Designing an antibody against a nucleotide modification associated domain-containing protein

A lone phenylalanine sits on a helix at the site we are looking at, alongside a leucine, an isoleucine and a short glycine-rich loop. Our target is a nucleotide modification associated domain-containing protein, and our binder is an antibody Fv. Every structure and every shift in binding here comes from computation, not experiment.

Here is the target: MTDIETFETQYPELSAEFKLVQQEMYELFARKQMDYGLSNIALGGDLNNKEDKNFSLTGLSIRLTDKVSRLRNLIKSGKNYVPGEGQEDTFIDIANYGIIGILVGRNKWK

And here is the starting design: VH: QVQLVQSGAEVKKPGASVKVSCKASGYNFNLLLINWVRQAPGQGLEWIGWILGALGITKYNEKFKGRVTMTRDTSISTAYMELSRLRSDDTAVYYCATAHLEKPNYLEYWGQGTLVTVSS VL: DIQMTQSPSSLSASVGDRVTITCKASQNIGNDLAWFQQKPGKAPKALIYSAKNLQSGVPSRFSGSGSGTDFTLTISSLQPEDFATYYCQQYLKAPLTFGQGTKLEIK

This is the structural model for those sequences.
Amino acid sequence: MTDIETFETQYPELSAEFKLVQQEMYELFARKQMDYGLSNIALGGDLNNKEDKNFSLTGLSIRLTDKVSRLRNLIKSGKNYVPGEGQEDTFIDIANYGIIGILVGRNKWK
Amino acid sequence: QVQLVQSGAEVKKPGASVKVSCKASGYNFNLLLINWVRQAPGQGLEWIGWILGALGITKYNEKFKGRVTMTRDTSISTAYMELSRLRSDDTAVYYCATAHLEKPNYLEYWGQGTLVTVSS
Amino acid sequence: DIQMTQSPSSLSASVGDRVTITCKASQNIGNDLAWFQQKPGKAPKALIYSAKNLQSGVPSRFSGSGSGTDFTLTISSLQPEDFATYYCQQYLKAPLTFGQGTKLEIK
Repeated sequence: MTDIETFETQYPELSAEFKLVQQEMYELFARKQMDYGLSNIALGGDLNNKEDKNFSLTGLSIRLTDKVSRLRNLIKSGKNYVPGEGQEDTFIDIANYGIIGILVGRNKWK
Repeated sequence: QVQLVQSGAEVKKPGASVKVSCKASGYNFNLLLINWVRQAPGQGLEWIGWILGALGITKYNEKFKGRVTMTRDTSISTAYMELSRLRSDDTAVYYCATAHLEKPNYLEYWGQGTLVTVSS
Repeated sequence: DIQMTQSPSSLSASVGDRVTITCKASQNIGNDLAWFQQKPGKAPKALIYSAKNLQSGVPSRFSGSGSGTDFTLTISSLQPEDFATYYCQQYLKAPLTFGQGTKLEIK
């Protein structure tokens, strides 16, 4: 794509770092998913069923609300008292939940 | 860390209703998926349903649909299970048990149980 | 509904024995399986989640294995406090379902 090549040419370092973060996020997702399974997001439902999909997406929205609240507290205090739940970890969880929401909407969480 | 404290034992006649409470503490109630499970004397475990603490959305085992109602009061971090049109085979210990939305959804923490006896 | 079938329904063993309990699901549940211990008059206690992960505070003599439809709980060296009934439970799909239980008696 011409626009993507133009961006990569004009911002080579930003482009490389963005892709590196994407790969790191995927690796963390994949490891965590080995323990969680599909049921954590599906909440015992059939995601082809509209009511069950809405329940799953509602559960995601509740998780996101909690993570945004945590992020605000971390920024306000400047301190992290919980190992593995720092500011960057919280951003990663938010981003991965966003991707998971897309997968649920596309019927690809299976 | 999560503690579930249930209401006391109940004795009911056939045809009555019972409402069991489950007070949760030690975690954000809005992130809990509160399950109800029963165990008849000398029998195994039977899932009744669950309620999502944040929004009160429920899912019931079809066996109990029409007789079970689950509610919650977020202001006191308490879930309720009401079973109507009781019959003698509803005699059981009724447990609340939590899954956590940010963990695998197994029943990690259990209340102490509430014995419900249905007899004439 | 997903049926969970445990074997054996009961067993007796001696302190120090290696004990295995099996659980079969009627359809593929991936790793969405938990094991519980229940002592008389008490609520069940989670031992294993996600088929193989040990719950915090559970002794390392307990282990879980399997995936899909066939699962095993192992106690590597039986202790007197392990007398209990053990249940497997699937949490992939509602209704959540339990195995019928395995009563473990210590000789």

Numbering runs sequentially along each chain. At the outset, heavy-chain CDR-H2 covers the target's hydrophobic L43, F55 and I62, while the CDR-H3 backbone hydrogen-bonds to target Y36, N40 and R63. The light chain meets target D35, S39 and G44. Each step edits the current lead, initially this design, and is judged against it.

We begin with light-chain K93N in CDR-L3, where the lysine only grazes target G44. Predicted binding is unchanged. The asparagine skims target G44 and G45, probably too loosely to matter, so we keep the lysine.

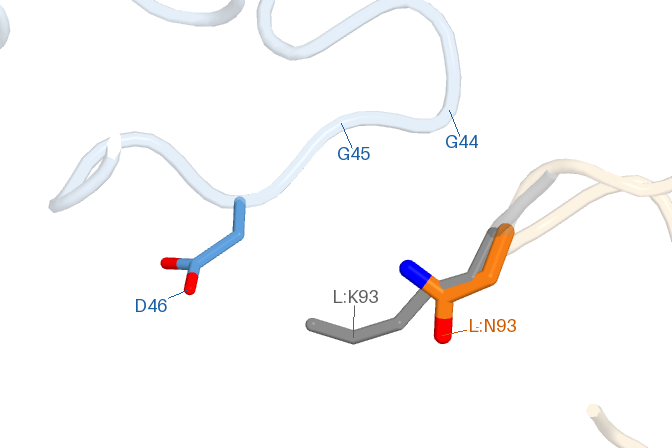
Light-chain K93N beside target G44, G45 and D46, with the old side chain gray, the new one orange and the target blue. Throughout, dashed lines are the polar contacts of just the one model drawn; the text counts only contacts that most of the models share.

Next is heavy-chain N30S in CDR-H1, replacing an asparagine that just reaches target I62. The variant scores level with the current lead. Serine makes the same faint contact, suggesting a peripheral position.

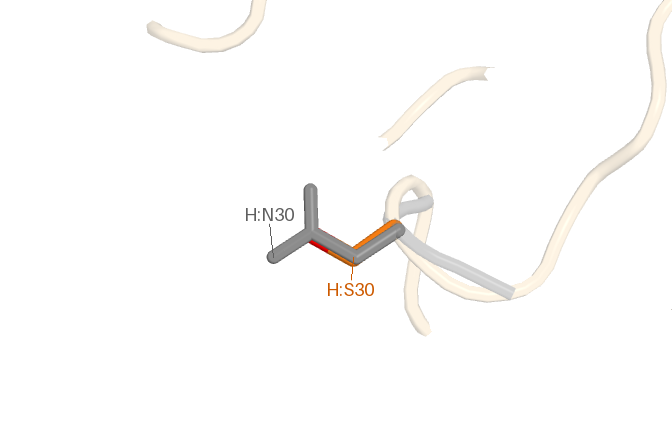
Heavy-chain N30S, with no target residue near enough to draw.

Light-chain S50K and N53Y arrive together in CDR-L2, where both original residues hydrogen-bond to target D35. There is no predicted gain or loss. The lysine lies against target D35 and Y36 and bonds to the Y36 backbone, while the tyrosine only brushes D35. This looks like an even trade.

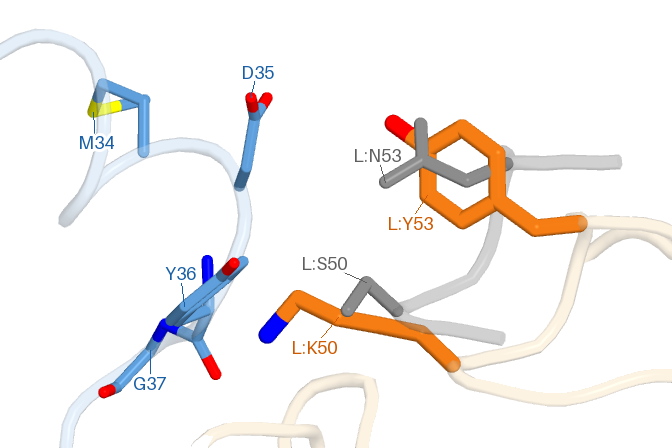
Light-chain S50K and N53Y with target M34, D35, Y36 and G37.

Now we pair heavy-chain L52W in CDR-H2 with P104Q in CDR-H3. The leucine rests on target F55 and I62, the proline on target Y36. In silico, the pair ties. Tryptophan extends to target L43 and G59, but glutamine gives up Y36, and heavy-chain L101 loses its hold on target N40 and L43. The changes may cancel.

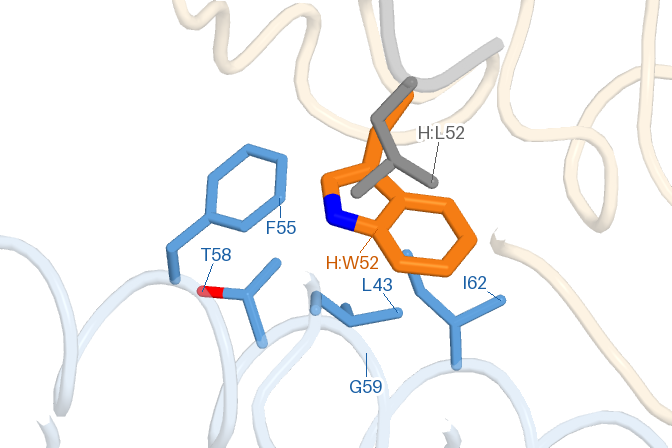
Heavy-chain L52W among target L43, F55, T58, G59 and I62.

Light-chain Y91L removes a CDR-L3 tyrosine that lightly touches target S39. Predicted binding holds steady. Leucine makes only glancing contact with target S39 and G44, so the ring seems dispensable.

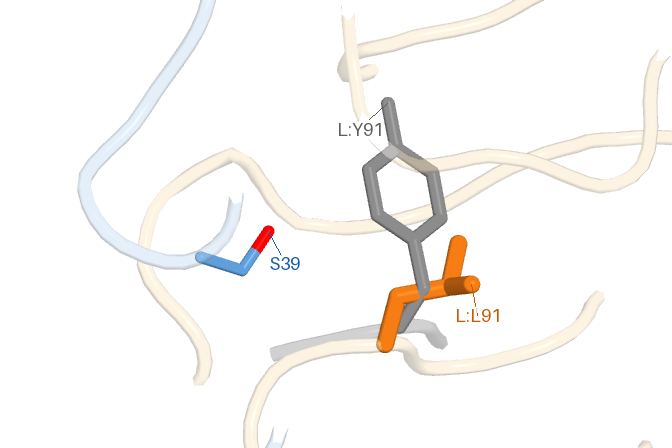
Light-chain Y91L next to target S39.

Further along that loop comes light-chain A94H. The alanine shares a backbone-to-backbone hydrogen bond with target G44. The edit scores about the same. Histidine keeps that bond and adds side-chain bonding and packing to G44, perhaps offset by heavy-chain W50 losing contact with the same glycine.

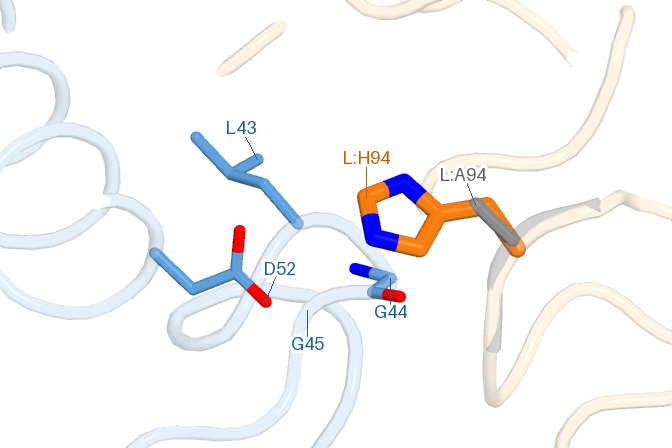
Light-chain A94H with target L43, G44, G45 and D52.

Heavy-chain L33M in CDR-H1 is combined with light-chain L92Y in CDR-L3. The first leucine grazes target L43, the second target S39 and G44. The prediction stays level. Methionine settles against L43 while tyrosine remains marginal, and heavy-chain W50 again loses target G44, possibly evening things out.

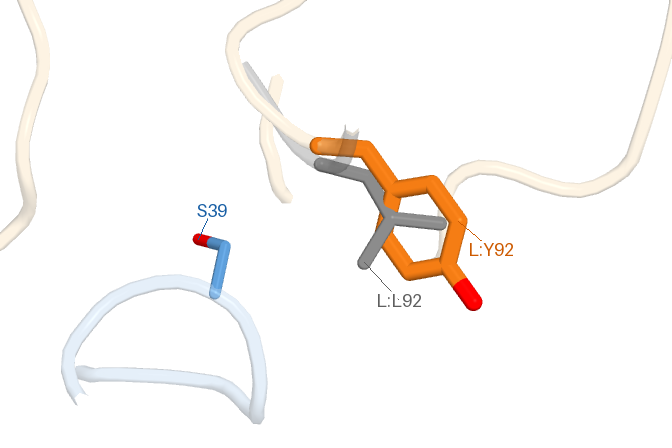
Light-chain L92Y beside target S39.

Heavy-chain N30R returns to the asparagine at the fringe of target I62. Predicted binding is unchanged. Arginine also reaches target T65, but faintly; as with serine, the position appears too remote to contribute.

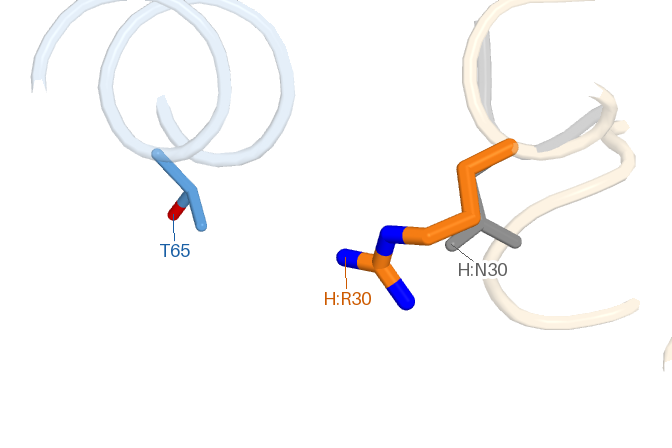
Heavy-chain N30R near target T65.

Light-chain K93Y revisits the lysine that skims target G44. It performs like the current lead in silico. The ring lies on target G45, but that extra coverage apparently counts for little.

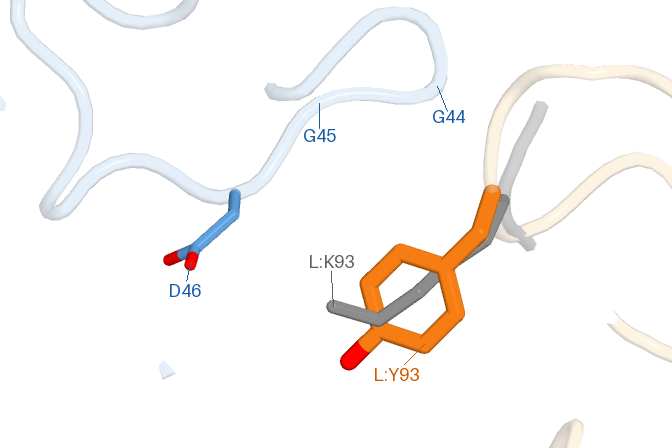
Light-chain K93Y with target G44, G45 and D46.

Heavy-chain P104A takes away the proline resting on target Y36. The two designs score alike. Alanine maintains the contact and heavy-chain K103 joins in, although heavy-chain E102 loses its backbone bond to Y36. The loop does not seem to need proline's rigidity.

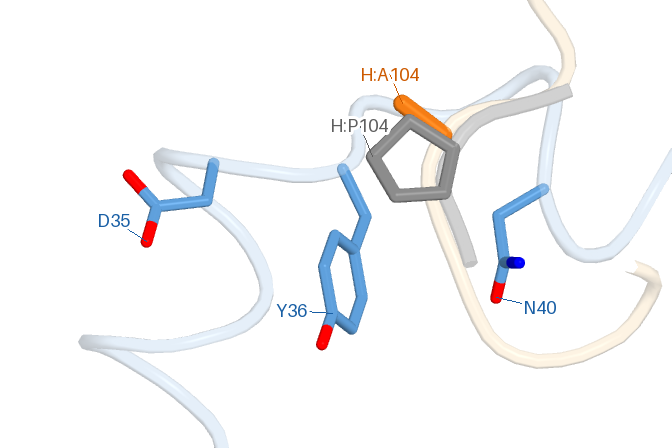
Heavy-chain P104A with target D35, Y36 and N40.

Next door, heavy-chain K103L replaces a lysine whose backbone bonds to target N40. We see no predicted change. Leucine preserves the bond, as one might expect of a main-chain interaction. The current lead is still the starting design.

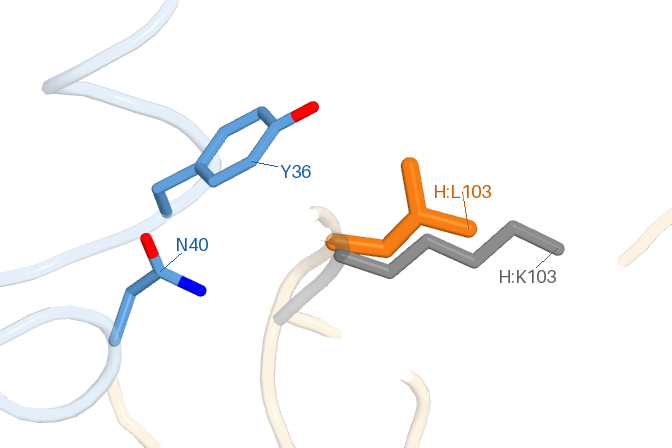
Heavy-chain K103L beside target Y36 and N40.

Heavy-chain N105L in CDR-H3 now accompanies light-chain Y91L. The asparagine loosely borders target S39, N40 and L43, and the tyrosine borders S39. Predicted binding is improved, and both edits are carried forward. Heavy-chain L105 presses against S39, while light-chain L91 still only grazes it. Since Y91L alone makes no difference, the gain probably comes from the new heavy-chain packing or from the two leucines fitting together.

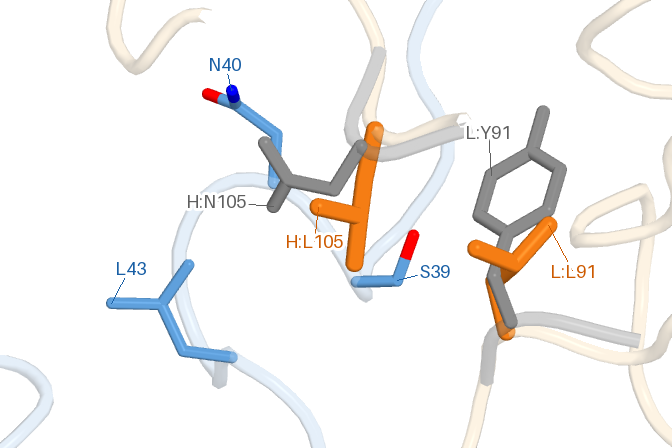
Heavy-chain N105L and light-chain Y91L with target S39, N40 and L43.

Heavy-chain L105R then swaps that leucine on target S39 for a long, charged side chain. It underperforms in silico, and leucine stays. Arginine finds no stable target contact, and heavy-chain E102 loses its backbone bond to target Y36. A compact nonpolar group seems to suit this spot better than either polar residue.

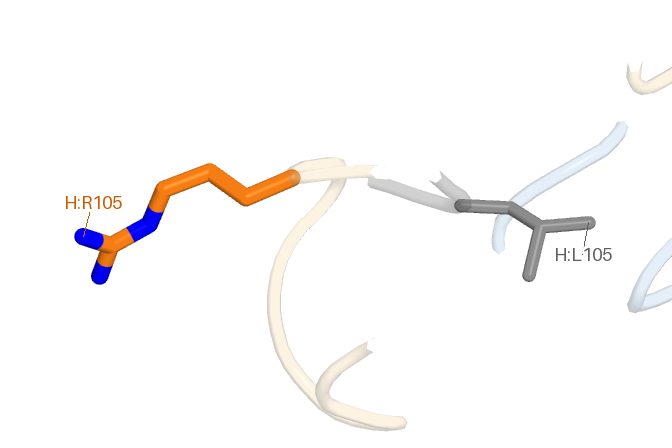
Heavy-chain L105R, with the old binder overlaid on the new pose and no target residue near enough to draw.

Light-chain A94R changes the alanine whose backbone pairs with target G44. This is a predicted gain, and it enters the current lead. Arginine retains the bond, leans on G44, hydrogen-bonds to the target L43 backbone and forms a salt bridge with target D52. Heavy-chain K59 meanwhile picks up target E51 and F55. Reach and positive charge plausibly supply what histidine did not in the earlier background.

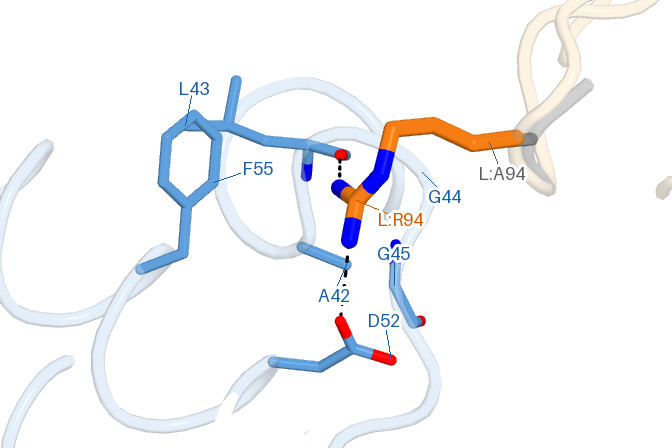
Light-chain A94R with target L43, G44, D52 and F55.

Also in CDR-L3, light-chain L96F replaces a leucine with no consistent target contact. It scores above the current lead and is kept. The phenylalanine lies against target G44, and the light-chain L91 backbone gains a bond to target S39. Glycine leaves its backbone exposed, and the larger, flat side chain likely fills the space beside it.

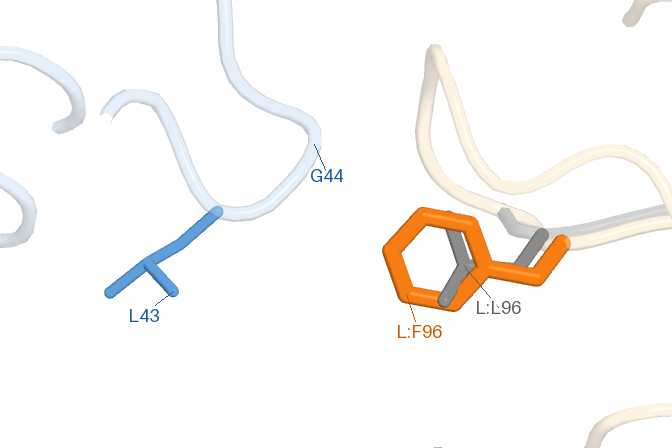
Light-chain L96F beside target L43 and G44.

Heavy-chain L101S alters a CDR-H3 leucine nestled among target L43, I62 and R63, its backbone bonded to target N40 and R63. The predicted loss is large, so the edit is dropped. Serine hydrogen-bonds to target D66 but forfeits the packing and those backbone bonds. The leucine appears to anchor the loop in a way a small polar residue cannot.

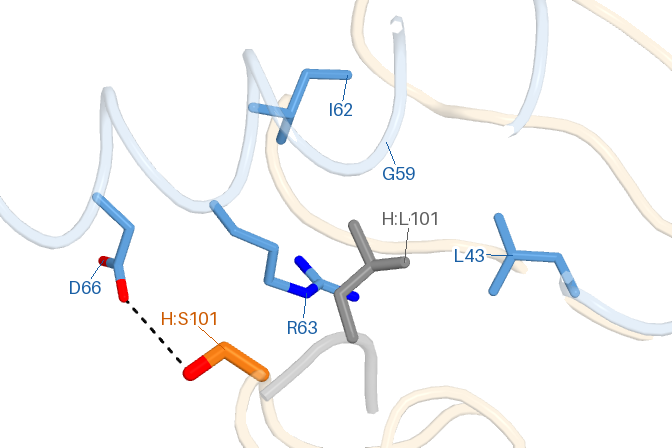
Heavy-chain L101S among target L43, I62, R63 and D66.

Light-chain R94N shortens the arginine that engages target L43, G44 and D52. Predicted binding is reduced, and arginine remains. Asparagine holds G44 much as histidine did, but misses L43 and D52. Heavy-chain K59 resumes its bridge to D52, evidently without making up the difference, which suggests that reaching beyond the glycine matters.

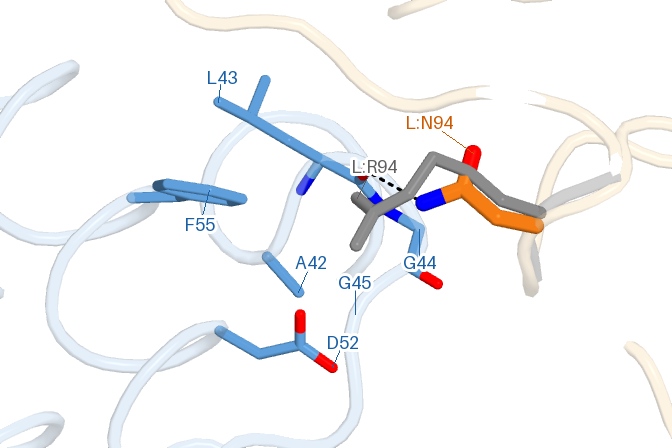
Light-chain R94N with target L43, G44, D52 and F55.

The best design overall therefore carries heavy-chain N105L with light-chain Y91L, A94R and L96F. It far outperforms the start in silico, and its interface is confidently modelled.

Here is its sequence: VH: QVQLVQSGAEVKKPGASVKVSCKASGYNFNLLLINWVRQAPGQGLEWIGWILGALGITKYNEKFKGRVTMTRDTSISTAYMELSRLRSDDTAVYYCATAHLEKPLYLEYWGQGTLVTVSS VL: DIQMTQSPSSLSASVGDRVTITCKASQNIGNDLAWFQQKPGKAPKALIYSAKNLQSGVPSRFSGSGSGTDFTLTISSLQPEDFATYYCQQLLKRPFTFGQGTKLEIK

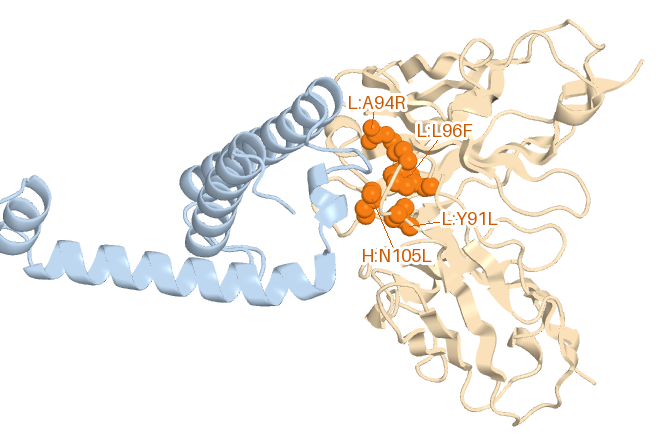
The final complex, with the target pale blue, the binder pale orange and the changed side chains as orange spheres.

So what does this target want? The predictions favor a hydrophobic anchor, leucine at heavy-chain 101, against target L43, I62 and R63. Around it, the models keep nonpolar CDR-H2 residues over target F55 and I62, and CDR-H3 backbone bonds to target Y36 and N40. They prefer leucine at heavy-chain 105 on target S39, in company with light-chain L91. Along the glycine-rich loop, they favor an aromatic ring at light-chain 96 and a long, positive side chain at light-chain 94 that reaches target D52.

They argue against a small polar residue at heavy-chain 101, arginine at heavy-chain 105, and a short neutral side chain at light-chain 94. The substitutions tried at heavy-chain 30, 103 and 104 and light-chain 93 leave predicted binding where it is, even when they add a contact.